# Mutating a nanobody against Leptospira 4a-hydroxytetrahydrobiopterin dehydratase

The target is 4a-hydroxytetrahydrobiopterin dehydratase from Leptospira.

Target sequence: MSDSDNADLKLFKQKLPSGWKIRFRRGVPFLSKVFSFQTYLAGVEFVHSLAHVAEKFHHHPDLFLSYRKVTVEIYTHSKDTITDLDLRFAKETEKIFKYR

Starting nanobody, numbered sequentially along the chain: EVQLVESGGGVVQPGGSLRLSCAASGFTFSRYNMYWYRQAAGIERELIASISSKGAIAYVDSVKGRFTISRDNSENTMYLQMNSLRAEDTGLYYCAKYKDGVVVDLDELSDTHYVWGQGTLVTVSS

The two are predicted to dock like this:
Amino acid sequence: MSDSDNADLKLFKQKLPSGWKIRFRRGVPFLSKVFSFQTYLAGVEFVHSLAHVAEKFHHHPDLFLSYRKVTVEIYTHSKDTITDLDLRFAKETEKIFKYR
Amino acid sequence: EVQLVESGGGVVQPGGSLRLSCAASGFTFSRYNMYWYRQAAGIERELIASISSKGAIAYVDSVKGRFTISRDNSENTMYLQMNSLRAEDTGLYYCAKYKDGVVVDLDELSDTHYVWGQGTLVTVSS
Repeated sequence: MSDSDNADLKLFKQKLPSGWKIRFRRGVPFLSKVFSFQTYLAGVEFVHSLAHVAEKFHHHPDLFLSYRKVTVEIYTHSKDTITDLDLRFAKETEKIFKYR
Repeated sequence: EVQLVESGGGVVQPGGSLRLSCAASGFTFSRYNMYWYRQAAGIERELIASISSKGAIAYVDSVKGRFTISRDNSENTMYLQMNSLRAEDTGLYYCAKYKDGVVVDLDELSDTHYVWGQGTLVTVSS
């Protein structure tokens, strides 16, 4: 793996809040984190709060609700890559999780 | 059945120009991000330019301002215009795409996660 490919994305990764990963699907990078909760309904409320952030940002993640977990995945669909807007969404997601 | 075929390499003097092509077949080209890599003798392949399926472009610093990546989705072809060539640009130039059906962490990404062309040789010498 060349240093140049990893260096750009590794620099982006350094800006991410703790626990966020850069993953690839069909060569398209996306940001991903799994959030855990003490109850299923706390996860439902988290999804609801993130839906409001998505509408405010005009930028929407994929949200996967499972038993006491929510997986958040986001990338910039119009460009088929990750951008600073995805980073901003990840940071806002962390604020919601912290102050829930 | 996925094929990537590079062409346009050759011998050129410092300061010269070359245009590389990557002809793609066997997959829906317009849906994939595409990459140019190069490999000098005895060194690992290095990414030099990328272009997303939606036209977002990135370059490594050593080629910025000298190289231009582009794609033509109607012809299933990616291009690399190389200007102001230098001796250190000598190497085997590959195009690449990500393999189907793989979801992988950045930290685990390797050459085995891409499909590669055969490469086209660029030699910059006086």

All structures and binding outcomes here are computed predictions, not measurements.

## Step 1: Asp111→Ser

Asp111, in the binder's CDR3 loop, has no stable contact with the target. The mutant ranks about the same, so the starting sequence remains the working design. Serine finds no steady partner either, which probably explains the indifference.

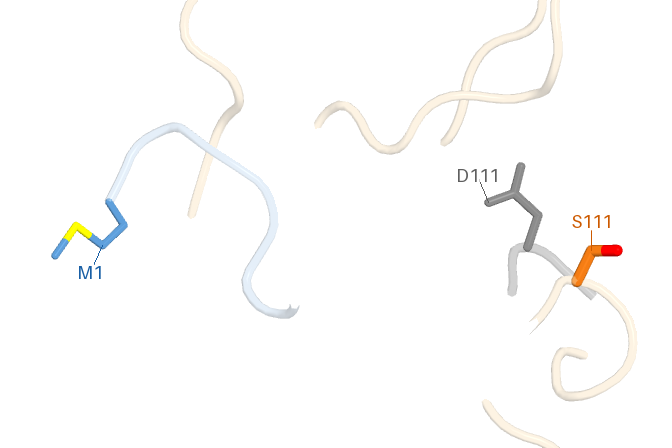
Asp111→Ser with target Met1, showing the old side chain in gray, the new one in orange and the target in blue. Each close-up shows one of several predicted models, with close polar atoms joined by dashes; the text goes by what most predictions agree on, which may be fewer bonds.

## Step 2: Ser53→Asn

Ser53 in CDR2 lies against target Asp80 and hydrogen-bonds to it. Predicted affinity hardly moves, and serine stays. Asparagine only grazes Asp80, and binder Asn33, Ser52 and Lys54 lose contacts too. These losses leave the unchanged ranking unexplained.

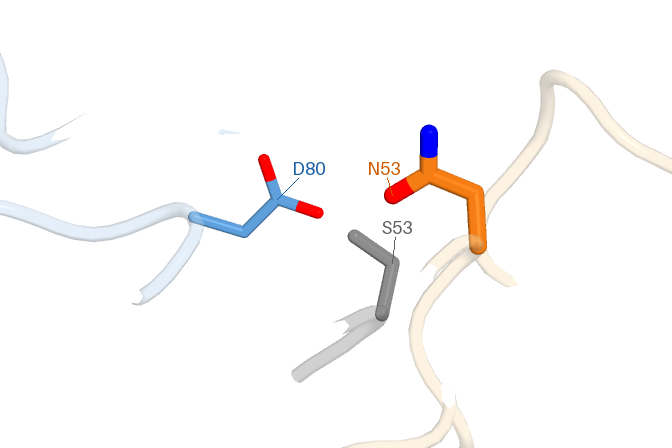
Ser53→Asn beside target Asp80.

## Step 3: Tyr98→Trp + Leu106→Asp + Ser110→Gly

In CDR3, Tyr98 rests on target Phe24, Arg26 and Gly27, while Ser110 brushes target Met1. Leu106 nestles among target Leu9, Lys10, Ile22 and Phe24, with a backbone hydrogen bond to Ile22.

The combination ranks lower and is dropped. It cannot be placed reliably on the target. Putting a charge into leucine's largely nonpolar site is a plausible cause, though no mutation is isolated.

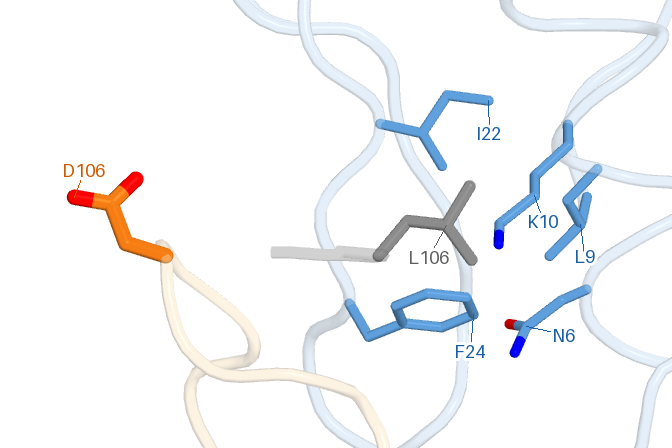
Leu106→Asp, overlaid on the earlier pose, with target Leu9, Lys10, Ile22 and Phe24.

## Step 4: Asn33→Met + Ile57→Thr + Val103→Glu

Asn33 in CDR1 hydrogen-bonds to the backbone of target Gly27 and Asp80. Ile57 in CDR2 has no steady partner, and Val103 in CDR3 leans on target Arg25 and Phe30.

Predicted affinity rises sharply, and this becomes the working design. Glu103 forms a salt bridge with target Arg25, whereas Met33 and Thr57 touch the target only lightly. The pose shifts: binder Ser52 meets target Asp80, binder Ala58 meets target Ala7, and binder Tyr59 makes a backbone hydrogen bond with that alanine. Both the charge pair and the new seating may contribute, but the credit cannot be divided.

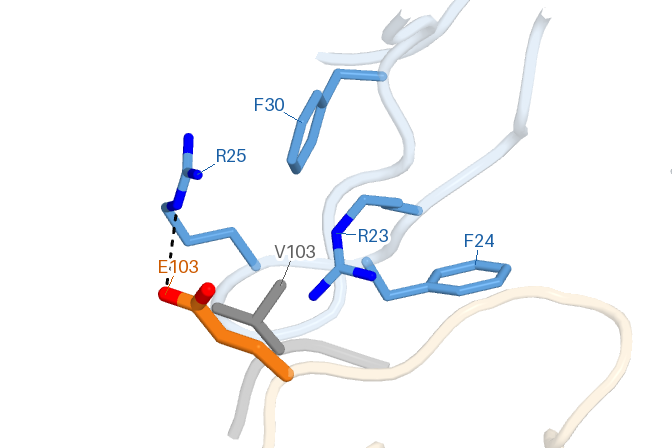
Val103→Glu with target Arg23, Phe24, Arg25 and Phe30.

## Step 5: Ser52→Glu

Ser52 in CDR2 hydrogen-bonds to the backbone of target Lys79 and sits against Asp80. Glutamate ranks far lower and is rejected. No reliable pose emerges; a longer, negative side chain probably fits poorly beside the target's aspartate.

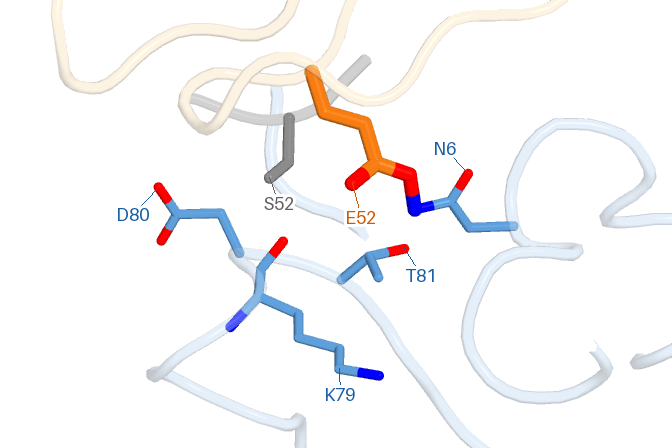
Ser52→Glu with target Lys79, Asp80 and Thr81.

## Step 6: Tyr35→Ser

Tyr35 in CDR1 now only skims target Phe24 and Gly27. The mutation is expected to hurt, so tyrosine stays. Serine makes no stable contact, binder Ala56 leaves target Lys79, and binder Asp61 loses its hydrogen bond to target Asn6. Tyrosine's bulk may support the surrounding interface.

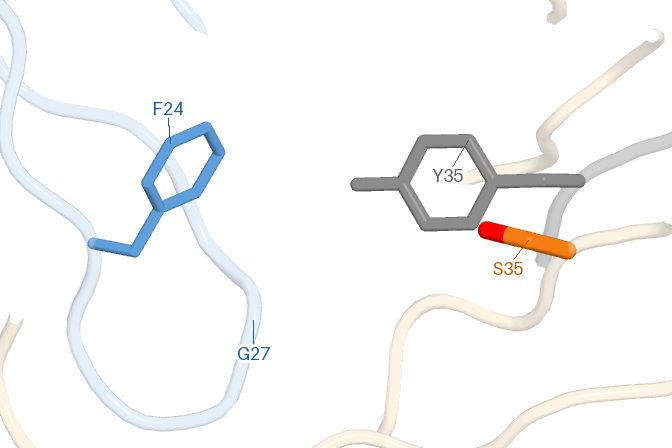
Tyr35→Ser with target Phe24 and Gly27.

## Step 7: Val102→Pro

Val102 in CDR3 makes glancing contact with target Phe24 and Arg26. The mutant ranks higher and becomes the working design. Proline has no steady target contact, but its neighbor Glu103 gains a salt bridge to target Arg23 and packing against Phe30. Because proline restricts the backbone, it may hold the loop in a shape that presents the glutamate better.

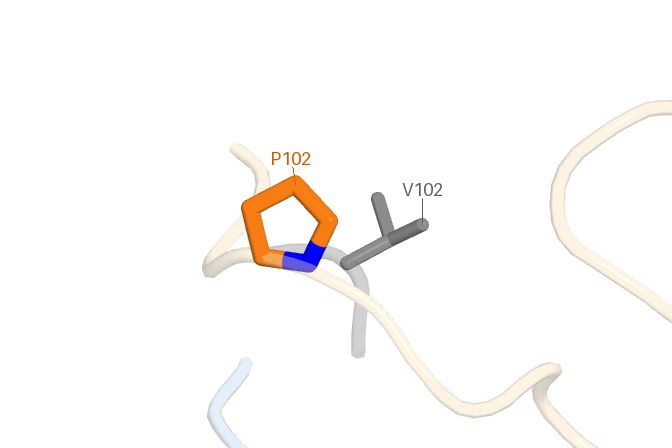
Close-up of Val102→Pro, with no target residue near enough to draw.

## Step 8: Tyr35→Ile

In the new working design, Tyr35 hydrogen-bonds to the backbone of target Gly27. Isoleucine leaves predicted affinity about level and is not adopted. It has no lasting target contact, so that bond appears dispensable. Together with the earlier serine result, this suggests that bulk matters more here than a hydroxyl group.

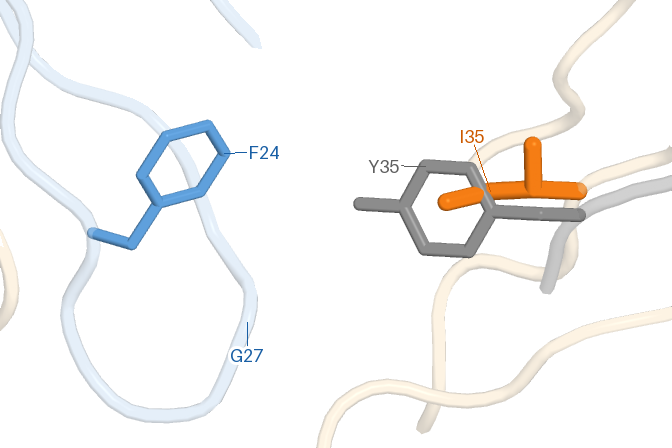
Tyr35→Ile with target Phe24 and Gly27.

## Step 9: Ala58→Ile

Ala58 in CDR2 fits against target Asp5 and Ala7. Predicted affinity falls steeply, and alanine is kept. Isoleucine merely brushes target Asp8 and Thr81. Although binder Val104 gains contact with target Phe24, binder Asp61 loses target Asn6 and binder Leu106 loses target Lys10 and Lys13. The larger side chain probably disrupts a close fit.

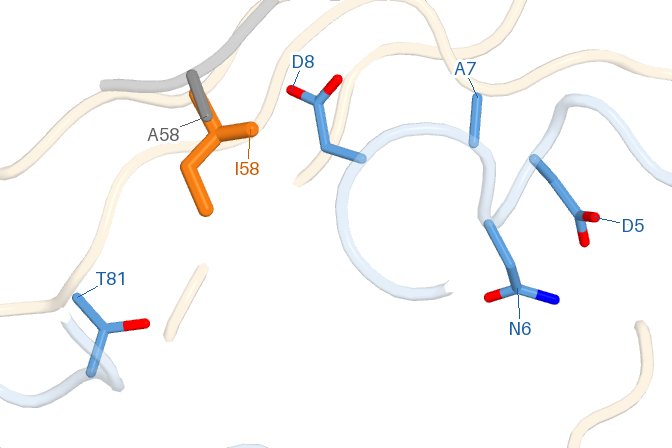
Ala58→Ile with target Asp5, Ala7, Asp8 and Thr81.

## Step 10: Ala58→Ser

The same alanine, against target Asp5 and Ala7, now gains just a hydroxyl group. This mutant also ranks far lower and is discarded. Serine grazes target Ser4 and Ala7, the pose shifts, and binder Tyr59 and Asp61 lose their hydrogen bonds to the target. The site seems to need a side chain that is both small and nonpolar.

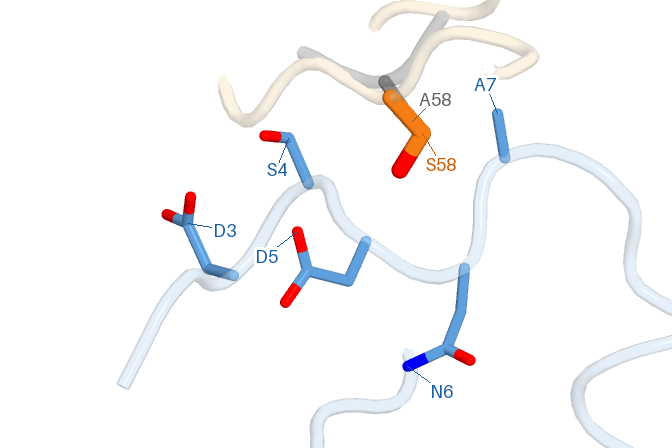
Ala58→Ser with target residues Asp3 through Ala7.

## Step 11: Lys54→Ser

Lys54 in CDR2 lies along target Lys79 and Asp80 and hydrogen-bonds to the backbone of His77. Serine is expected to hurt badly, so lysine remains. Only light contacts with target Ser78 and Asp80 are left, presumably because serine lacks the reach.

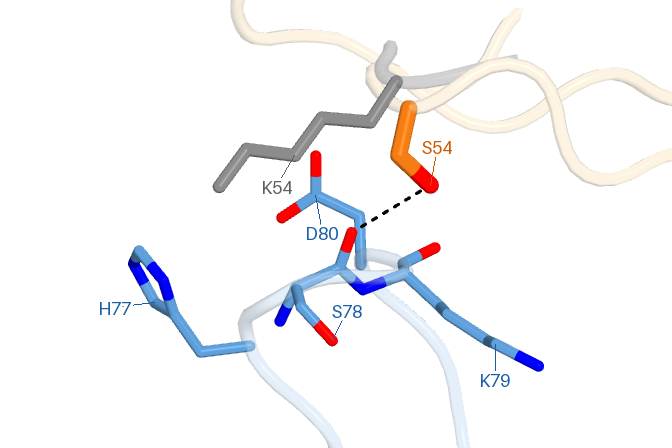
Lys54→Ser with target His77, Ser78, Lys79 and Asp80.

## Step 12: Ser50→Val + Glu103→Asp + Asp105→Glu

Ser50 in CDR2 just reaches target Ala7. In CDR3, Glu103 forms salt bridges with target Arg23 and Arg25, and Asp105 also pairs with Arg23.

The variant ranks far lower and is set aside, with no dependable pose. Its charges are unchanged, so the lengths of the acidic side chains may matter, although valine could equally be responsible.

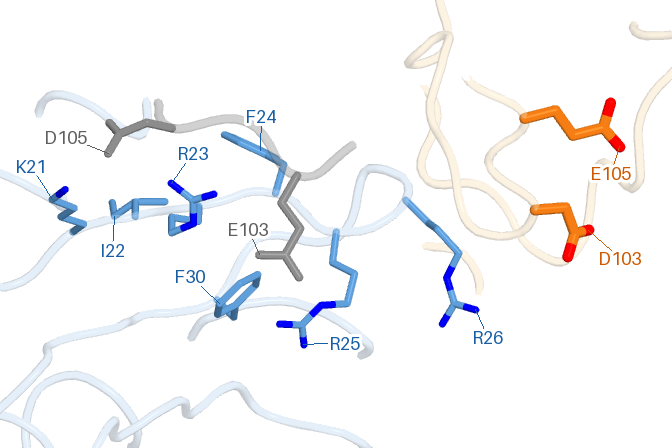
Glu103→Asp + Asp105→Glu, overlaid on the earlier pose, with target Lys21, Arg23, Arg25 and Phe30.

## Step 13: Val104→Ala

Val104 in CDR3 shares a backbone hydrogen bond with target Phe24. Predicted affinity falls a long way, and valine stays. The mutant's placement is uncertain. Alanine could make the same bond, but valine's β-branched side chain may favor the extended shape needed to pair with the target's strand.

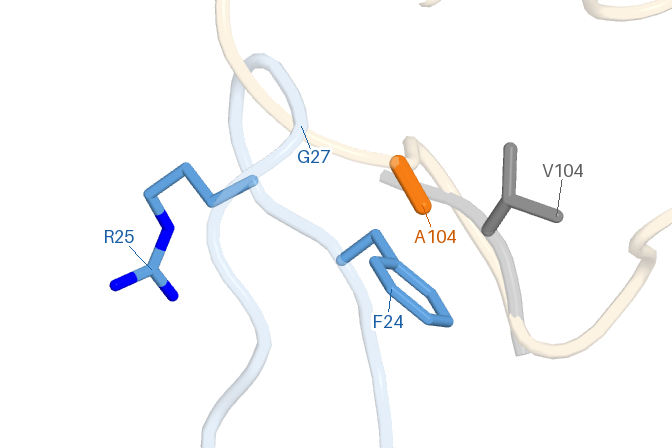
Val104→Ala, overlaid on the earlier pose, with target Phe24, Arg25 and Gly27.

## Step 14: Ala58→His + Val104→Glu + Leu106→Ile

Binder Ala58 touches target Asp5 and Ala7, and binder Val104 pairs with the backbone of target Phe24. Binder Leu106 sits among target Leu9, Lys10, Lys13, Ile22 and Phe24.

The set ranks far lower and is abandoned. No trustworthy pose results. Positions 58 and 104 are each sensitive alone, so there may be several causes.

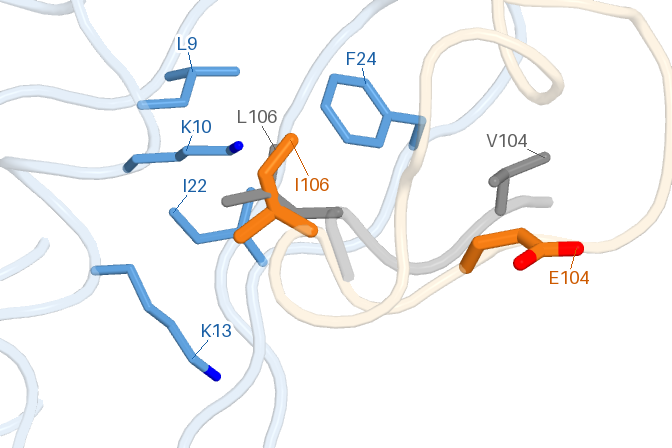
Leu106→Ile + Val104→Glu with target Leu9, Lys10, Lys13, Ile22 and Phe24.

## Step 15: Ser52→Arg + Glu103→Arg + Asp105→Asn

Binder Ser52 contacts target Lys79 and Asp80, while the two CDR3 acids pair with target Arg23 and, for Glu103, Arg25.

Predicted affinity falls sharply, leaving the working design unchanged. The pose is unresolved. Removing both acids and pointing an arginine at the target's arginines is probably costly, and crowding at position 52 may add to it.

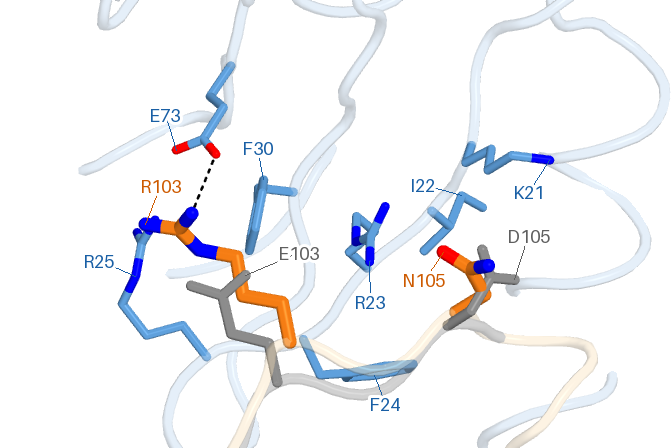
Glu103→Arg + Asp105→Asn with target Lys21, Arg23, Arg25 and Glu73.

## Step 16: Val104→Ile

Binder Val104 holds target Phe24 through its backbone. Isoleucine ranks about equally, and valine is retained. The hydrogen bond survives and the side chain now rests on Phe24, while binder Ser52 loses its packing against target Asp80. Isoleucine is also β-branched, which supports the inference from step 13.

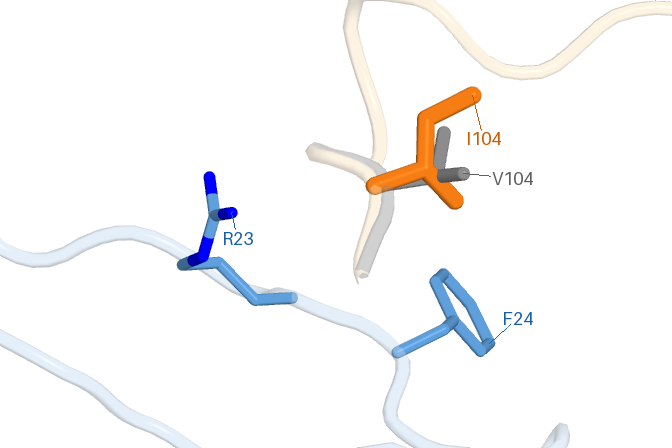
Val104→Ile with target Arg23 and Phe24.

## Step 17: Leu109→Phe

Leu109 in CDR3 lies against target Phe24. The mutation is expected to hurt greatly and is not kept. Phenylalanine touches the same residue, so the contacts do not explain the loss.

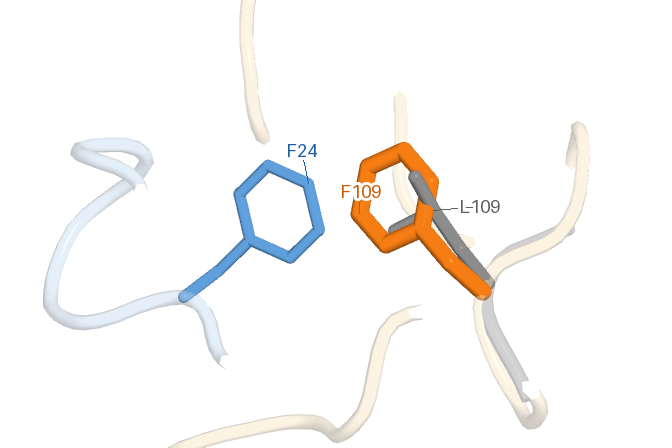
Leu109→Phe beside target Phe24.

## Step 18: Met33→Glu

Met33 in CDR1 lightly touches target Gly27, Pro29 and Thr81. Glutamate ranks far lower, so methionine stays. The new side chain brushes those residues and target Asp80. The pose shifts, binder Leu47 and Tyr59 lose target Ala7, and binder Asp61 loses target Asn6. Repulsion from the target's aspartate may unseat the nanobody.

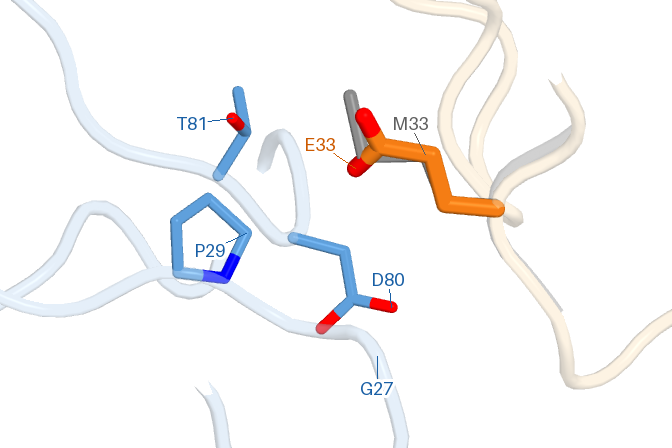
Met33→Glu with target Gly27, Pro29, Asp80 and Thr81.

## Step 19: Tyr98→Phe

Tyr98 in CDR3 rests on target Phe24, Arg26 and Gly27. Predicted affinity rises, and the mutation joins the working design. Phenylalanine still meets Phe24 and Gly27 but no longer Arg26. The ring seems to supply the useful packing, and removing the hydroxyl may avoid the cost of burying a polar group.

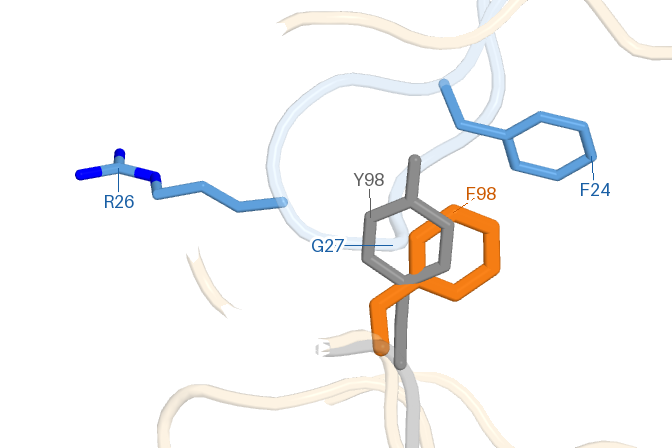
Tyr98→Phe with target Phe24, Arg26 and Gly27.

## Asn33→Met + Ile57→Thr + Tyr98→Phe + Val102→Pro + Val103→Glu

The best design carries these mutations from steps 4, 7 and 19. It ranks far higher than the start, and its interface is predicted with confidence.

Final sequence: EVQLVESGGGVVQPGGSLRLSCAASGFTFSRYMMYWYRQAAGIERELIASISSKGATAYVDSVKGRFTISRDNSENTMYLQMNSLRAEDTGLYYCAKFKDGPEVDLDELSDTHYVWGQGTLVTVSS

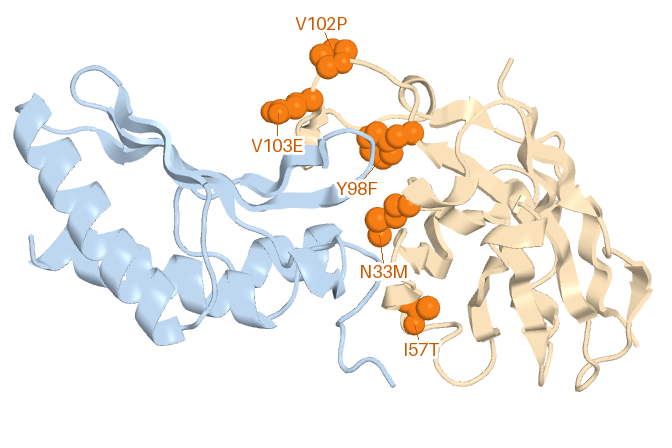
The final complex, with the target in pale blue, the binder in pale orange and the mutated side chains as orange spheres.

## What this target wants from a binder

The predictions favor a CDR3 that pairs with the target's strand at Ile22 and Phe24 and complements the positive charges around it. Binder Glu103 meets target Arg23 and Arg25, binder Asp105 meets target Lys21 and Arg23, and binder Asp107 meets target Lys13. Nonpolar Phe98, Leu106 and Leu109 on the binder gather around target Phe24. Proline at 102 and valine or isoleucine at 104 are favored, probably for loop shape.

In CDR2, the predictions favor a small serine at 52 and a long lysine at 54 against target residues 77 to 80. They also favor alanine at 58, where the binder closes on target Ala7.

Changes to avoid, on these predictions, are glutamate at binder position 33 or 52, a larger or polar residue at 58, serine at 35 or 54, alanine at 104 and phenylalanine at 109. Replacing Glu103, Asp105 or Leu106 also looks risky, although that evidence comes only from combined mutations.